# A nanobody against a winged helix-turn-helix protein

The nanobody covers a patch of β-strands and adjoining loops on a winged helix-turn-helix domain-containing protein from Halomonadaceae. All structures and outcomes here are computed by a structural model, so the effects are likely but unverified predictions.

Target sequence: MTINSTDSASQRIRILARLKRGPVTTLELLQEENILRPGARICELREKGHDIRTHLQDVIDPWGRKHSRVALYYLPTGTNSTKGGV

Starting nanobody: QVQLVESGGGLVQAGGSLRLSCAASRRLGDIFAMAWFRQAPGKEREFVAKILLEYNYPTYGDSVKGRFTISRDKGKNTVYLQMDSLKPEDTAVYYCAAGDDDSSNNYEEDFEYWGQGTQVTVSS

Predicted starting complex, target first:
């Protein structure tokens, strides 16, 4: 499978911007940011030096359906590094 | 070591409201998440709600979403559960729980510290 590298860079920028506003789930990244493979984008951002943490939890979507062990991504508080790229 | 003390339980008519409080004996900065669970007689302990304290980020169980609100007091070591539109099936002992790190998921075994519980009874 081939992933367009230009599209991936744009997605990484949007994910970082969203994370600065607070925690965000994989479901929210798909639904609100139209990012189909958020785990891959998070892995890439971590490789670039961003300290993005994962919290696993059950969530209920807007239609009332339960999703088990959904990743919630967040930036630890007190971390304000600008060294990482996209 | 964290001590948790619940309060605010009681008897209320269906359709009514109650507000539970959970006070923690330790600084909230050392606590990643606080949660409410409940247990009705003869049933397993059920996840009700959780809040990631530093992020003020709530998560709710299926049976209470839209009716219950978890919140924290910014200036105190206290978490609240506002319970609205109460039903007889909400009758249970409600337990406050706390977890130290991001392993604090939505399951009973994910939390290290527990309160004694407070009884909520909703009459028809």
């Amino acid at each position: 499978m081939t992933i367009n590298s230009t599209d991936s860079a744009s997605q990484r920028i949007r994910i970082l911007a969203r994370l600065k506003r607070g925690p965000v789930t994989t479901l929210e990244l798909l639904q609100e940011e139209n990012i189909l493979r958020p785990g891959a984008r998070i892995c890439e951002l971590r490789e670039k030096g961003h300290d993005i943490r994962t919290h696993l939890q059950d969530v209920i979507d807007p239609w009332g359906r339960k999703h088990s062990r959904v990743a919630l991504y967040y930036l630890p508080t007190g971390t304000n590094s600008t060294k990482g790229g996209v | 070591q964290v001590q948790l003390v619940e309060s605010g339980g009681g008897l209320v008519q269906a359709g009514g409201s109650l507000r539970l409080s959970c006070a923690a004996s330790r600084r909230l900065g050392d606590i990643f998440a606080m949660a409410w669970f409940r247990q009705a007689p003869g049933k397993e302990r059920e996840f009700v709600a959780k809040i990631l304290l530093e992020y003020n980020y709530p998560t709710y169980g299926d049976s209470v979403k839209g009716r219950f609100t978890i919140s924290r007091d910014k200036g105190k070591n206290t978490v609240y559960l506002q319970m609205d539109s109460l039903k007889p099936e909400d009758t249970a002992v409600y337990y406050c729980a706390a977890g130290d790190d991001d392993s604090s998921n939505n399951y009973e075994e994910d939390f290290e510290y527990w309160g004694q519980g407070t009884q909520v009874t909703v009459s028809s």

Numbering is sequential along each chain, with no antibody scheme applied. The nanobody's CDR2 lies against target P23, H55, Q57, L72, Y74 and T77. CDR1 meets target H55 and Y74, CDR3 reaches target H55, Q57, D58 and Y74, and the framework touches target I60. Every mutation is in the binder, and each round is built on and compared with the best design so far.

## Round 1: Y57W

Binding with Y57W is predicted to worsen. This CDR2 tyrosine rests against target P23 and L72, and with tryptophan the model cannot place the binder reliably. The larger ring may not fit that surface. Y57 stays.

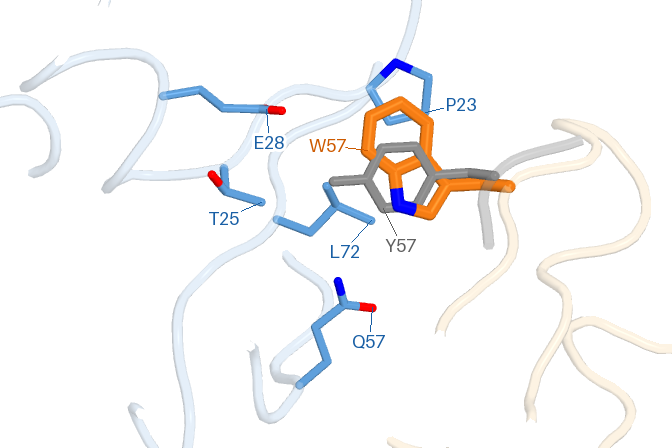
Y57W near target P23 and L72, with the old side chain gray, the new one orange and target residues blue. Dashes in these pictures mark polar contacts in a single prediction; some don't hold up in repeat predictions, and the text doesn't count them.

## Round 2: Y55V

Introduced into this binder, Y55V is a predicted improvement for binding. The CDR2 tyrosine touches target P23, Y74 and T77 and hydrogen-bonds to the backbone of L75 and T77. Valine keeps only the P23 and Y74 contacts, and binder D102 loses its bond to target Y74.

Binder E54, however, now lies against target P76 and bonds to the T77 backbone. The compact valine may let CDR2 settle better while still covering a hydrophobic spot. Y55V is carried forward.

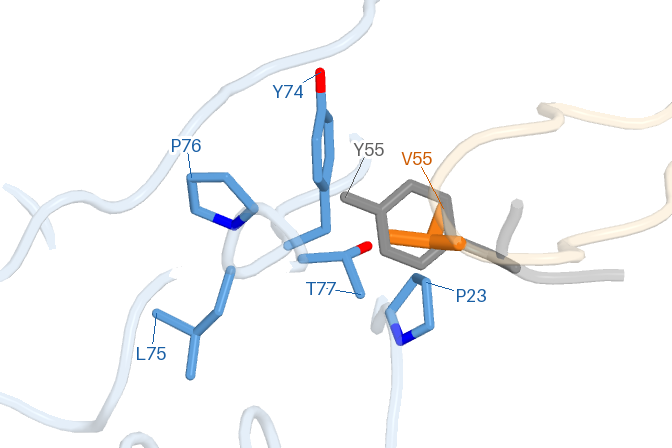
Y55V beside target P23, Y74, L75, P76 and T77.

## Round 3: F32L

The predicted effect of F32L on binding is strongly unfavorable. In CDR1, F32 sits against target H55, while the leucine variant has no dependable binding pose. Leucine is hydrophobic too, so the flat ring probably matters. F32 stays.

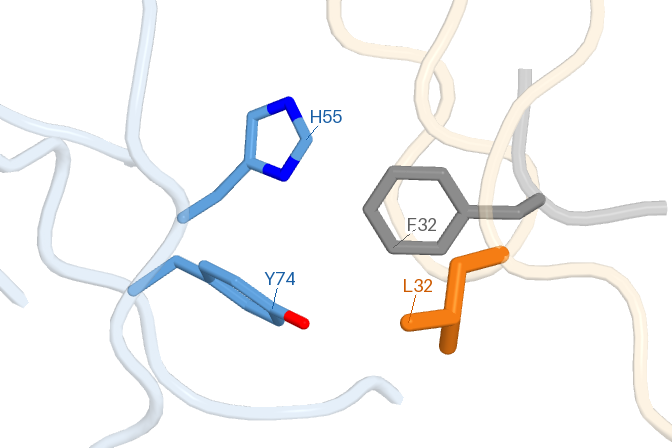
F32L beside target H55 and Y74.

## Round 4: D102W

Binding with D102W is expected to weaken. This CDR3 position hydrogen-bonds to target H55 through its backbone both before and after, so the contacts do not explain the decline. Tryptophan adds bulk without a new contact and is dropped.

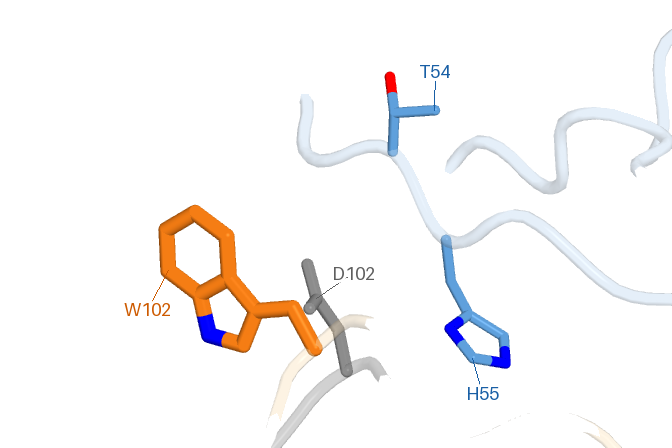
D102W beside target T54 and H55.

## Round 5: Y107F

In this binder, Y107F is a predicted setback for binding. The CDR3 tyrosine leans on target D58 and hydrogen-bonds to it. Phenylalanine leaves the pose uncertain, plausibly because it lacks a hydroxyl to offer the aspartate. Y107 stays.

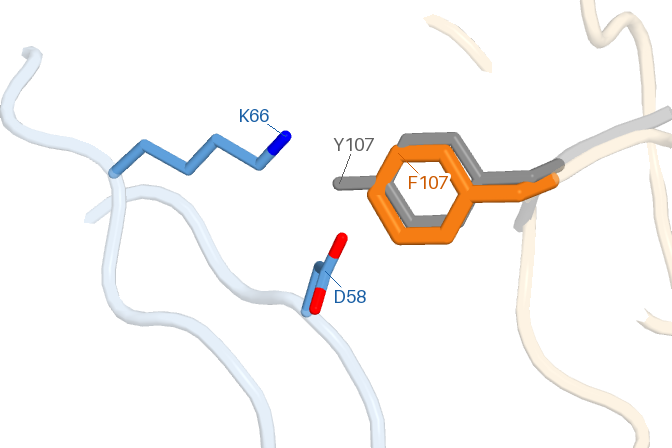
Y107F near target D58 and K66.

## Round 6: Y57E

The computed effect of Y57E on binding is strongly unfavorable, and no reliable pose emerges. A charged carboxylate replaces the ring that covers target P23 and L72, a likely mismatch for these nonpolar side chains. The mutation is discarded.

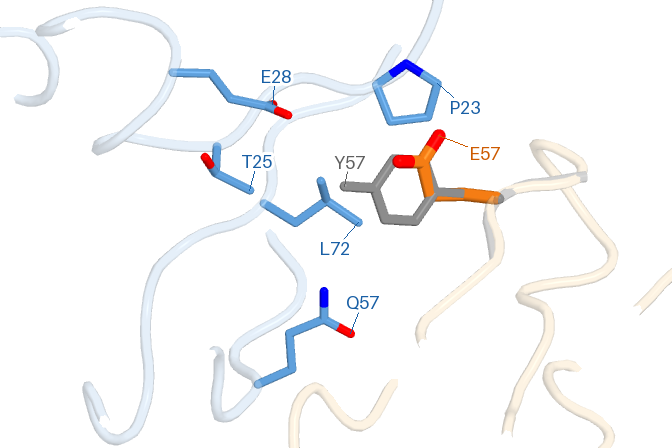
Y57E, overlaid on the earlier design's pose, near target P23 and L72.

## Round 7: L52F, V55D and N106E

Binding with L52F, V55D and N106E is predicted to worsen sharply, and the binder's placement becomes unclear. Beforehand, L52 in CDR2 touches target H55, V55 covers target P23 and Y74, and N106 in CDR3 bonds to the backbone of target D58.

Crowding at 52, charge on a hydrophobic spot at 55, or repulsion between E106 and target D58 could each contribute. The round cannot separate them, and none is kept.

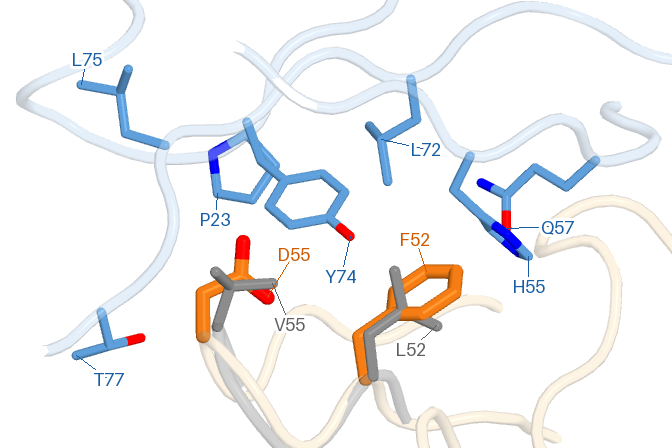
V55D and L52F, overlaid on the earlier design's pose, near target P23, H55 and Y74.

## Round 8: V55I, D102T and N105G

Introduced together, V55I, D102T and N105G are a predicted setback for binding. Isoleucine keeps valine's contacts with target P23 and Y74. In CDR3, T102 loses the backbone bond to target H55, and G105 only grazes target D58, where asparagine bonds to its backbone and touches Q57.

Binder S104 gains a backbone bond with target D58, but K50 loses its bond to target H55, and E54 loses its contacts with target P76 and the T77 backbone. The losses are spread too widely to blame one mutation. All three are dropped.

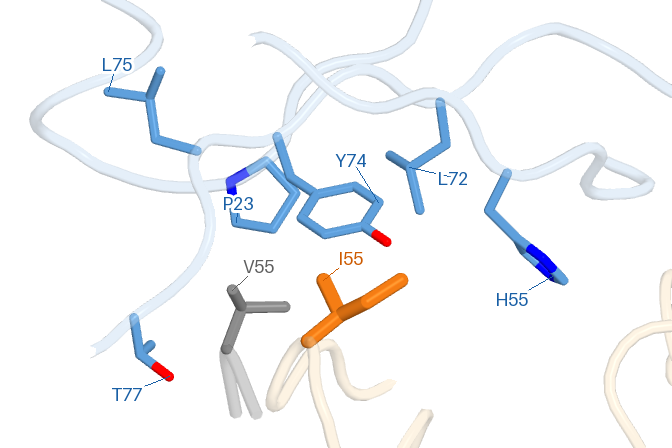
V55I near target P23, L72 and Y74.

## Round 9: N105T

The predicted effect of N105T on binding is about neutral. Threonine gives up asparagine's contact with target Q57 and its bond to the D58 backbone, and merely brushes target H55 and L56. Those asparagine contacts therefore seem dispensable. With no clear gain, N105 stays.

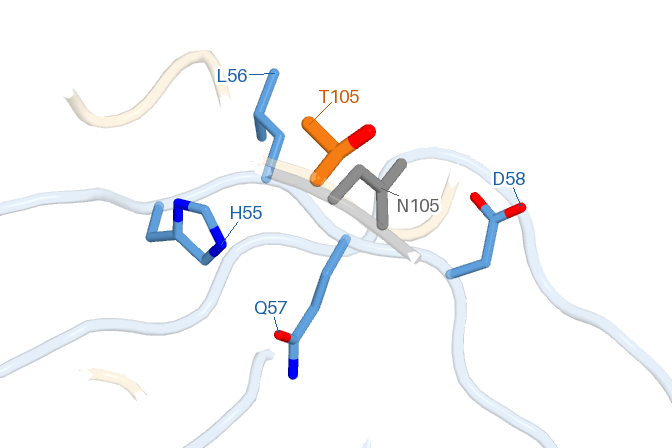
N105T beside target H55, L56, Q57 and D58.

## Round 10: F32N

Binding with F32N is predicted to fall steeply, with no trustworthy pose. Asparagine is small and polar and, like leucine, probably cannot replace the ring against target H55. It is not adopted.

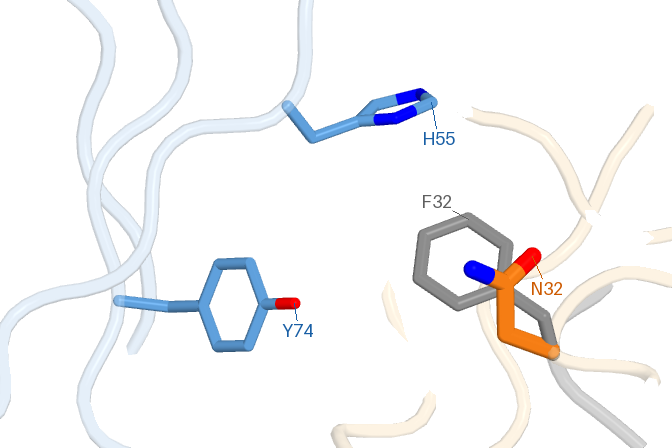
F32N beside target H55 and Y74.

## Round 11: Y107M

In this binder, Y107M is a large predicted setback for binding, and the model finds no settled arrangement. Methionine offers target D58 neither a hydroxyl nor a ring. It fares worse than phenylalanine, which suggests that both features help. Y107 stays.

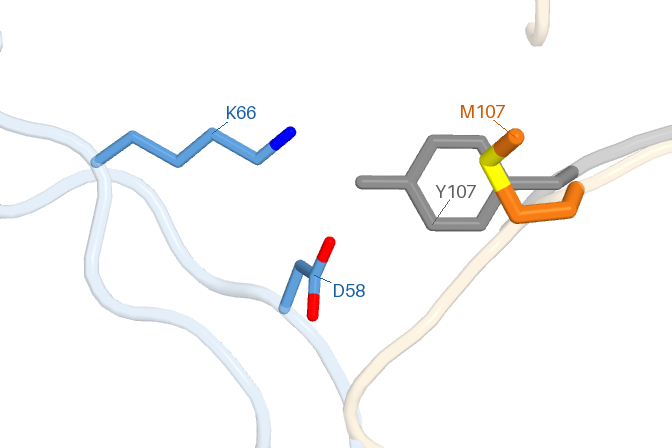
Y107M, overlaid on the earlier design's pose, near target D58 and K66.

## Round 12: V55Y, Y57M and Y107H

The combined effect of V55Y, Y57M and Y107H is predicted to be strongly unfavorable for binding, and the pose is unresolved. The mutations undo the gain at 55, remove the ring over target P23 and L72, and shorten the partner of target D58. Any of these could contribute, and none is kept.

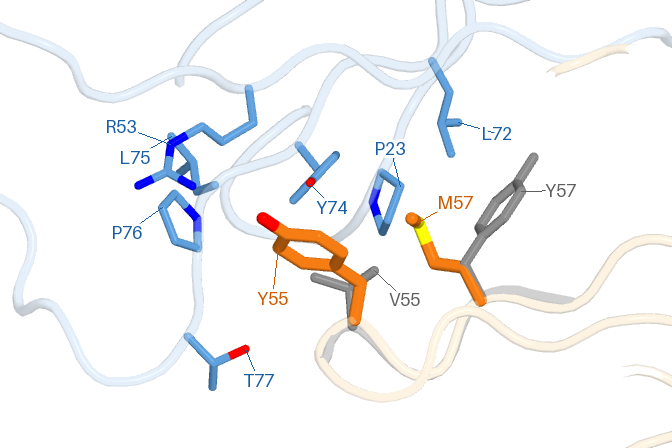
Y57M and V55Y, overlaid on the earlier design's pose, near target P23, L72 and Y74.

## Round 13: L52S

Binding with L52S is expected to worsen greatly, and the binder cannot be positioned with confidence. Leucine gives target H55 a nonpolar surface to rest on, which the small, polar serine probably cannot supply. L52 stays.

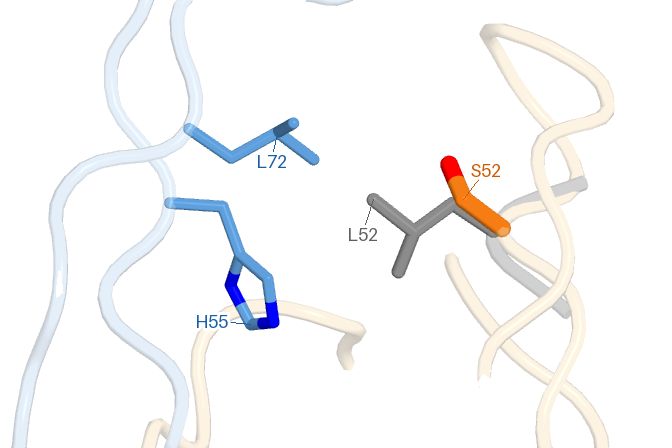
L52S, overlaid on the earlier design's pose, near target H55 and L72.

## Round 14: F32Y, S103R and S104M

Introduced together, F32Y, S103R and S104M are a predicted improvement for binding. Tyrosine keeps the ring against target H55 and adds a hydrogen bond to it. In CDR3, position 103 has no stable target contact before or after, and M104 lightly touches target H55 and L56, where serine brushes only H55. Binder D102 loses its backbone bond to target H55.

The new tyrosine bond is a plausible cause, but no variant isolates it. All three mutations are carried forward.

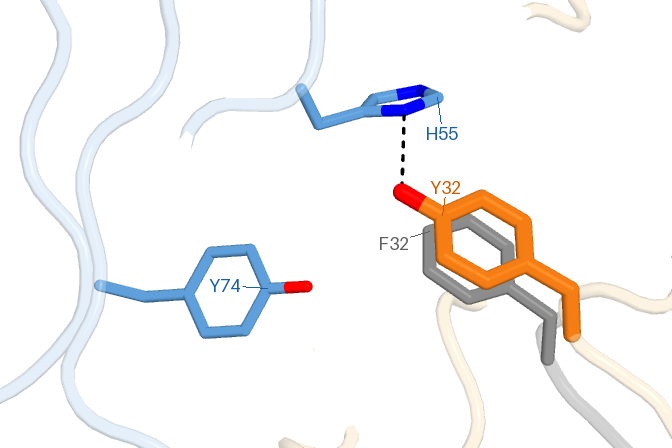
F32Y beside target H55 and Y74.

## Round 15: K50R

The modelled effect of K50R on binding is strongly unfavorable, with no convincing pose. This CDR2 lysine hydrogen-bonds to both target H55 and Q57. Arginine keeps the charge, but its broad guanidinium group may not fit where the small amino group does. K50 stays.

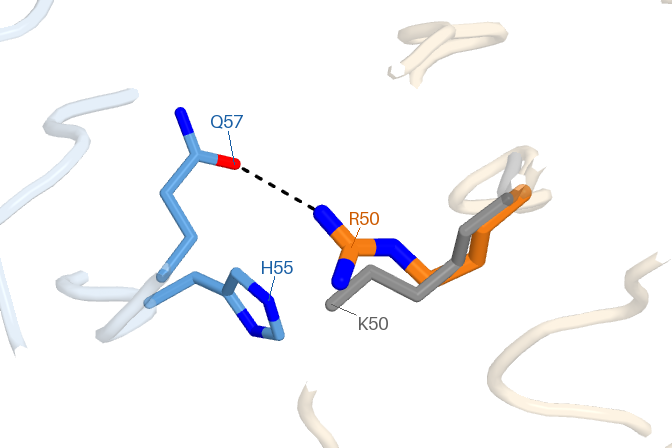
K50R beside target H55 and Q57.

## Round 16: V55F

Binding with V55F is predicted to worsen markedly, leaving the pose in doubt. Phenylalanine brings bulk back to the spot valine fills against target P23 and Y74. It also lacks the starting tyrosine's hydroxyl, which may have helped accommodate a ring through bonds to the target backbone. V55 stays.

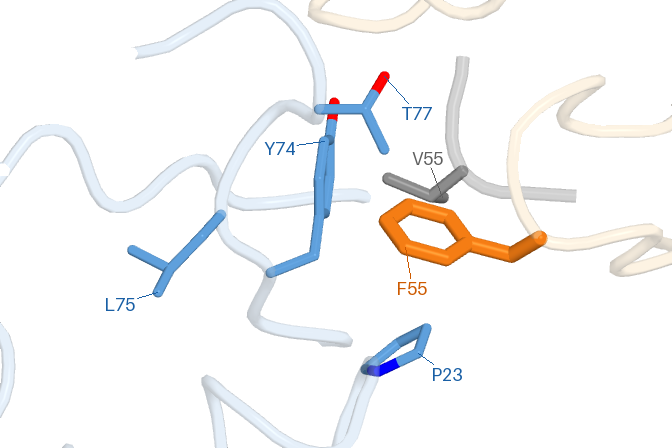
V55F near target P23, Y74, L75 and T77.

## Round 17: N106Q

Introduced into this binder, N106Q is a predicted improvement for binding. Glutamine keeps the bond to the backbone of target D58 and, being one carbon longer, also lies against target Q57 and D58.

Binder D102 gains a bond to target H55, while M104 gains a backbone bond to target H55 and a contact with Q57. Binder N105 loses its hold on target Q57 and D58. The longer amide seems to reseat CDR3 along this stretch. N106Q is carried forward.

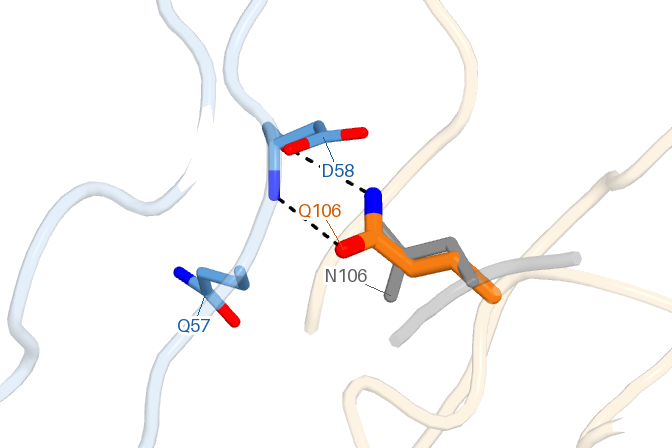
N106Q beside target Q57 and D58.

## Round 18: Y32R

The predicted effect of Y32R on binding is unfavorable. Arginine hydrogen-bonds to target Y74 but gives up tyrosine's ring contact and bond with target H55. Binder D102 also loses its bond to that histidine. The new bond apparently cannot compensate, so Y32 stays.

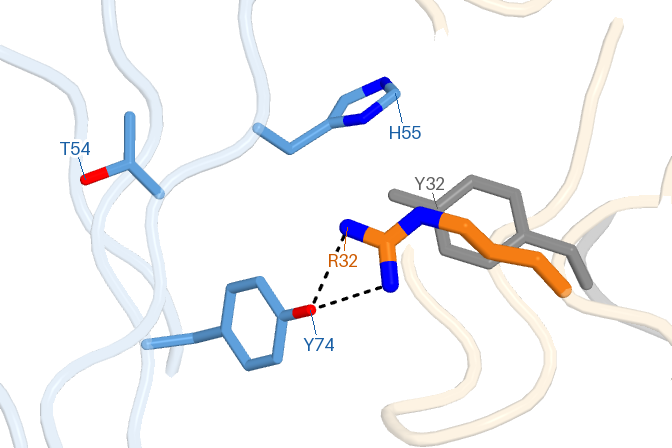
Y32R near target T54, H55 and Y74.

## Round 19: Y32I

Binding with Y32I is predicted to worsen severely. Isoleucine makes no lasting target contact, whereas tyrosine both touches and bonds to target H55. As with leucine, hydrophobicity without a ring appears insufficient. Y32 stays.

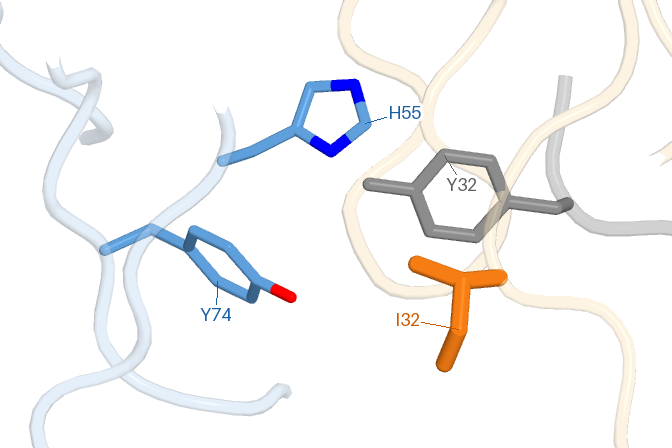
Y32I near target H55 and Y74.

## The resulting design

The best design overall comes from round 17 and carries F32Y, Y55V, S103R, S104M and N106Q. It is predicted to bind far better than the starting nanobody, with moderate confidence in the modelled interface.

Final sequence: QVQLVESGGGLVQAGGSLRLSCAASRRLGDIYAMAWFRQAPGKEREFVAKILLEVNYPTYGDSVKGRFTISRDKGKNTVYLQMDSLKPEDTAVYYCAAGDDDRMNQYEEDFEYWGQGTQVTVSS

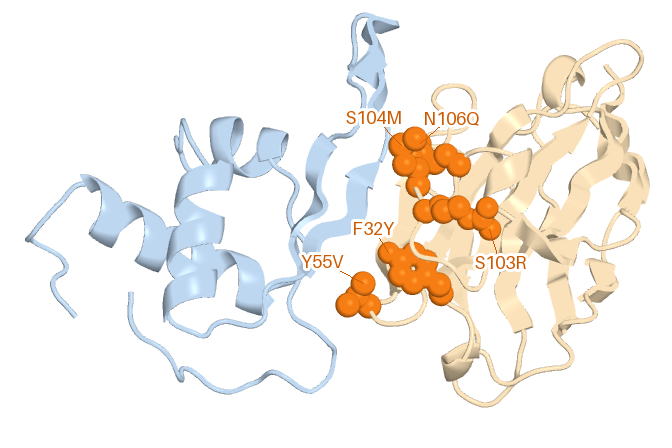
The whole final complex, with the target pale blue, the binder pale orange and side chains that differ from the start as orange spheres.

## What this target wants from a binder

The predictions favor surrounding target H55 with an aromatic ring at binder position 32, leucine at 52 and lysine at 50, which also bonds to target Q57. Tyrosine at 32 adds a hydrogen bond, although its advantage over phenylalanine is not isolated.

Over target P23, L72 and Y74, they favor a compact valine at binder position 55 and tyrosine at 57, with binder E54 reaching target P76 and T77. At target Q57 and D58, they favor neutral hydrogen-bonding side chains: glutamine at binder position 106 and tyrosine at 107. Binder position 105 tolerates threonine, and 103 makes no steady contact.

The single mutations argue against non-aromatic residues at binder position 32, arginine at 50, serine at 52, large rings at 55, tryptophan or glutamate at 57, tryptophan at 102, and losing the hydroxyl at 107.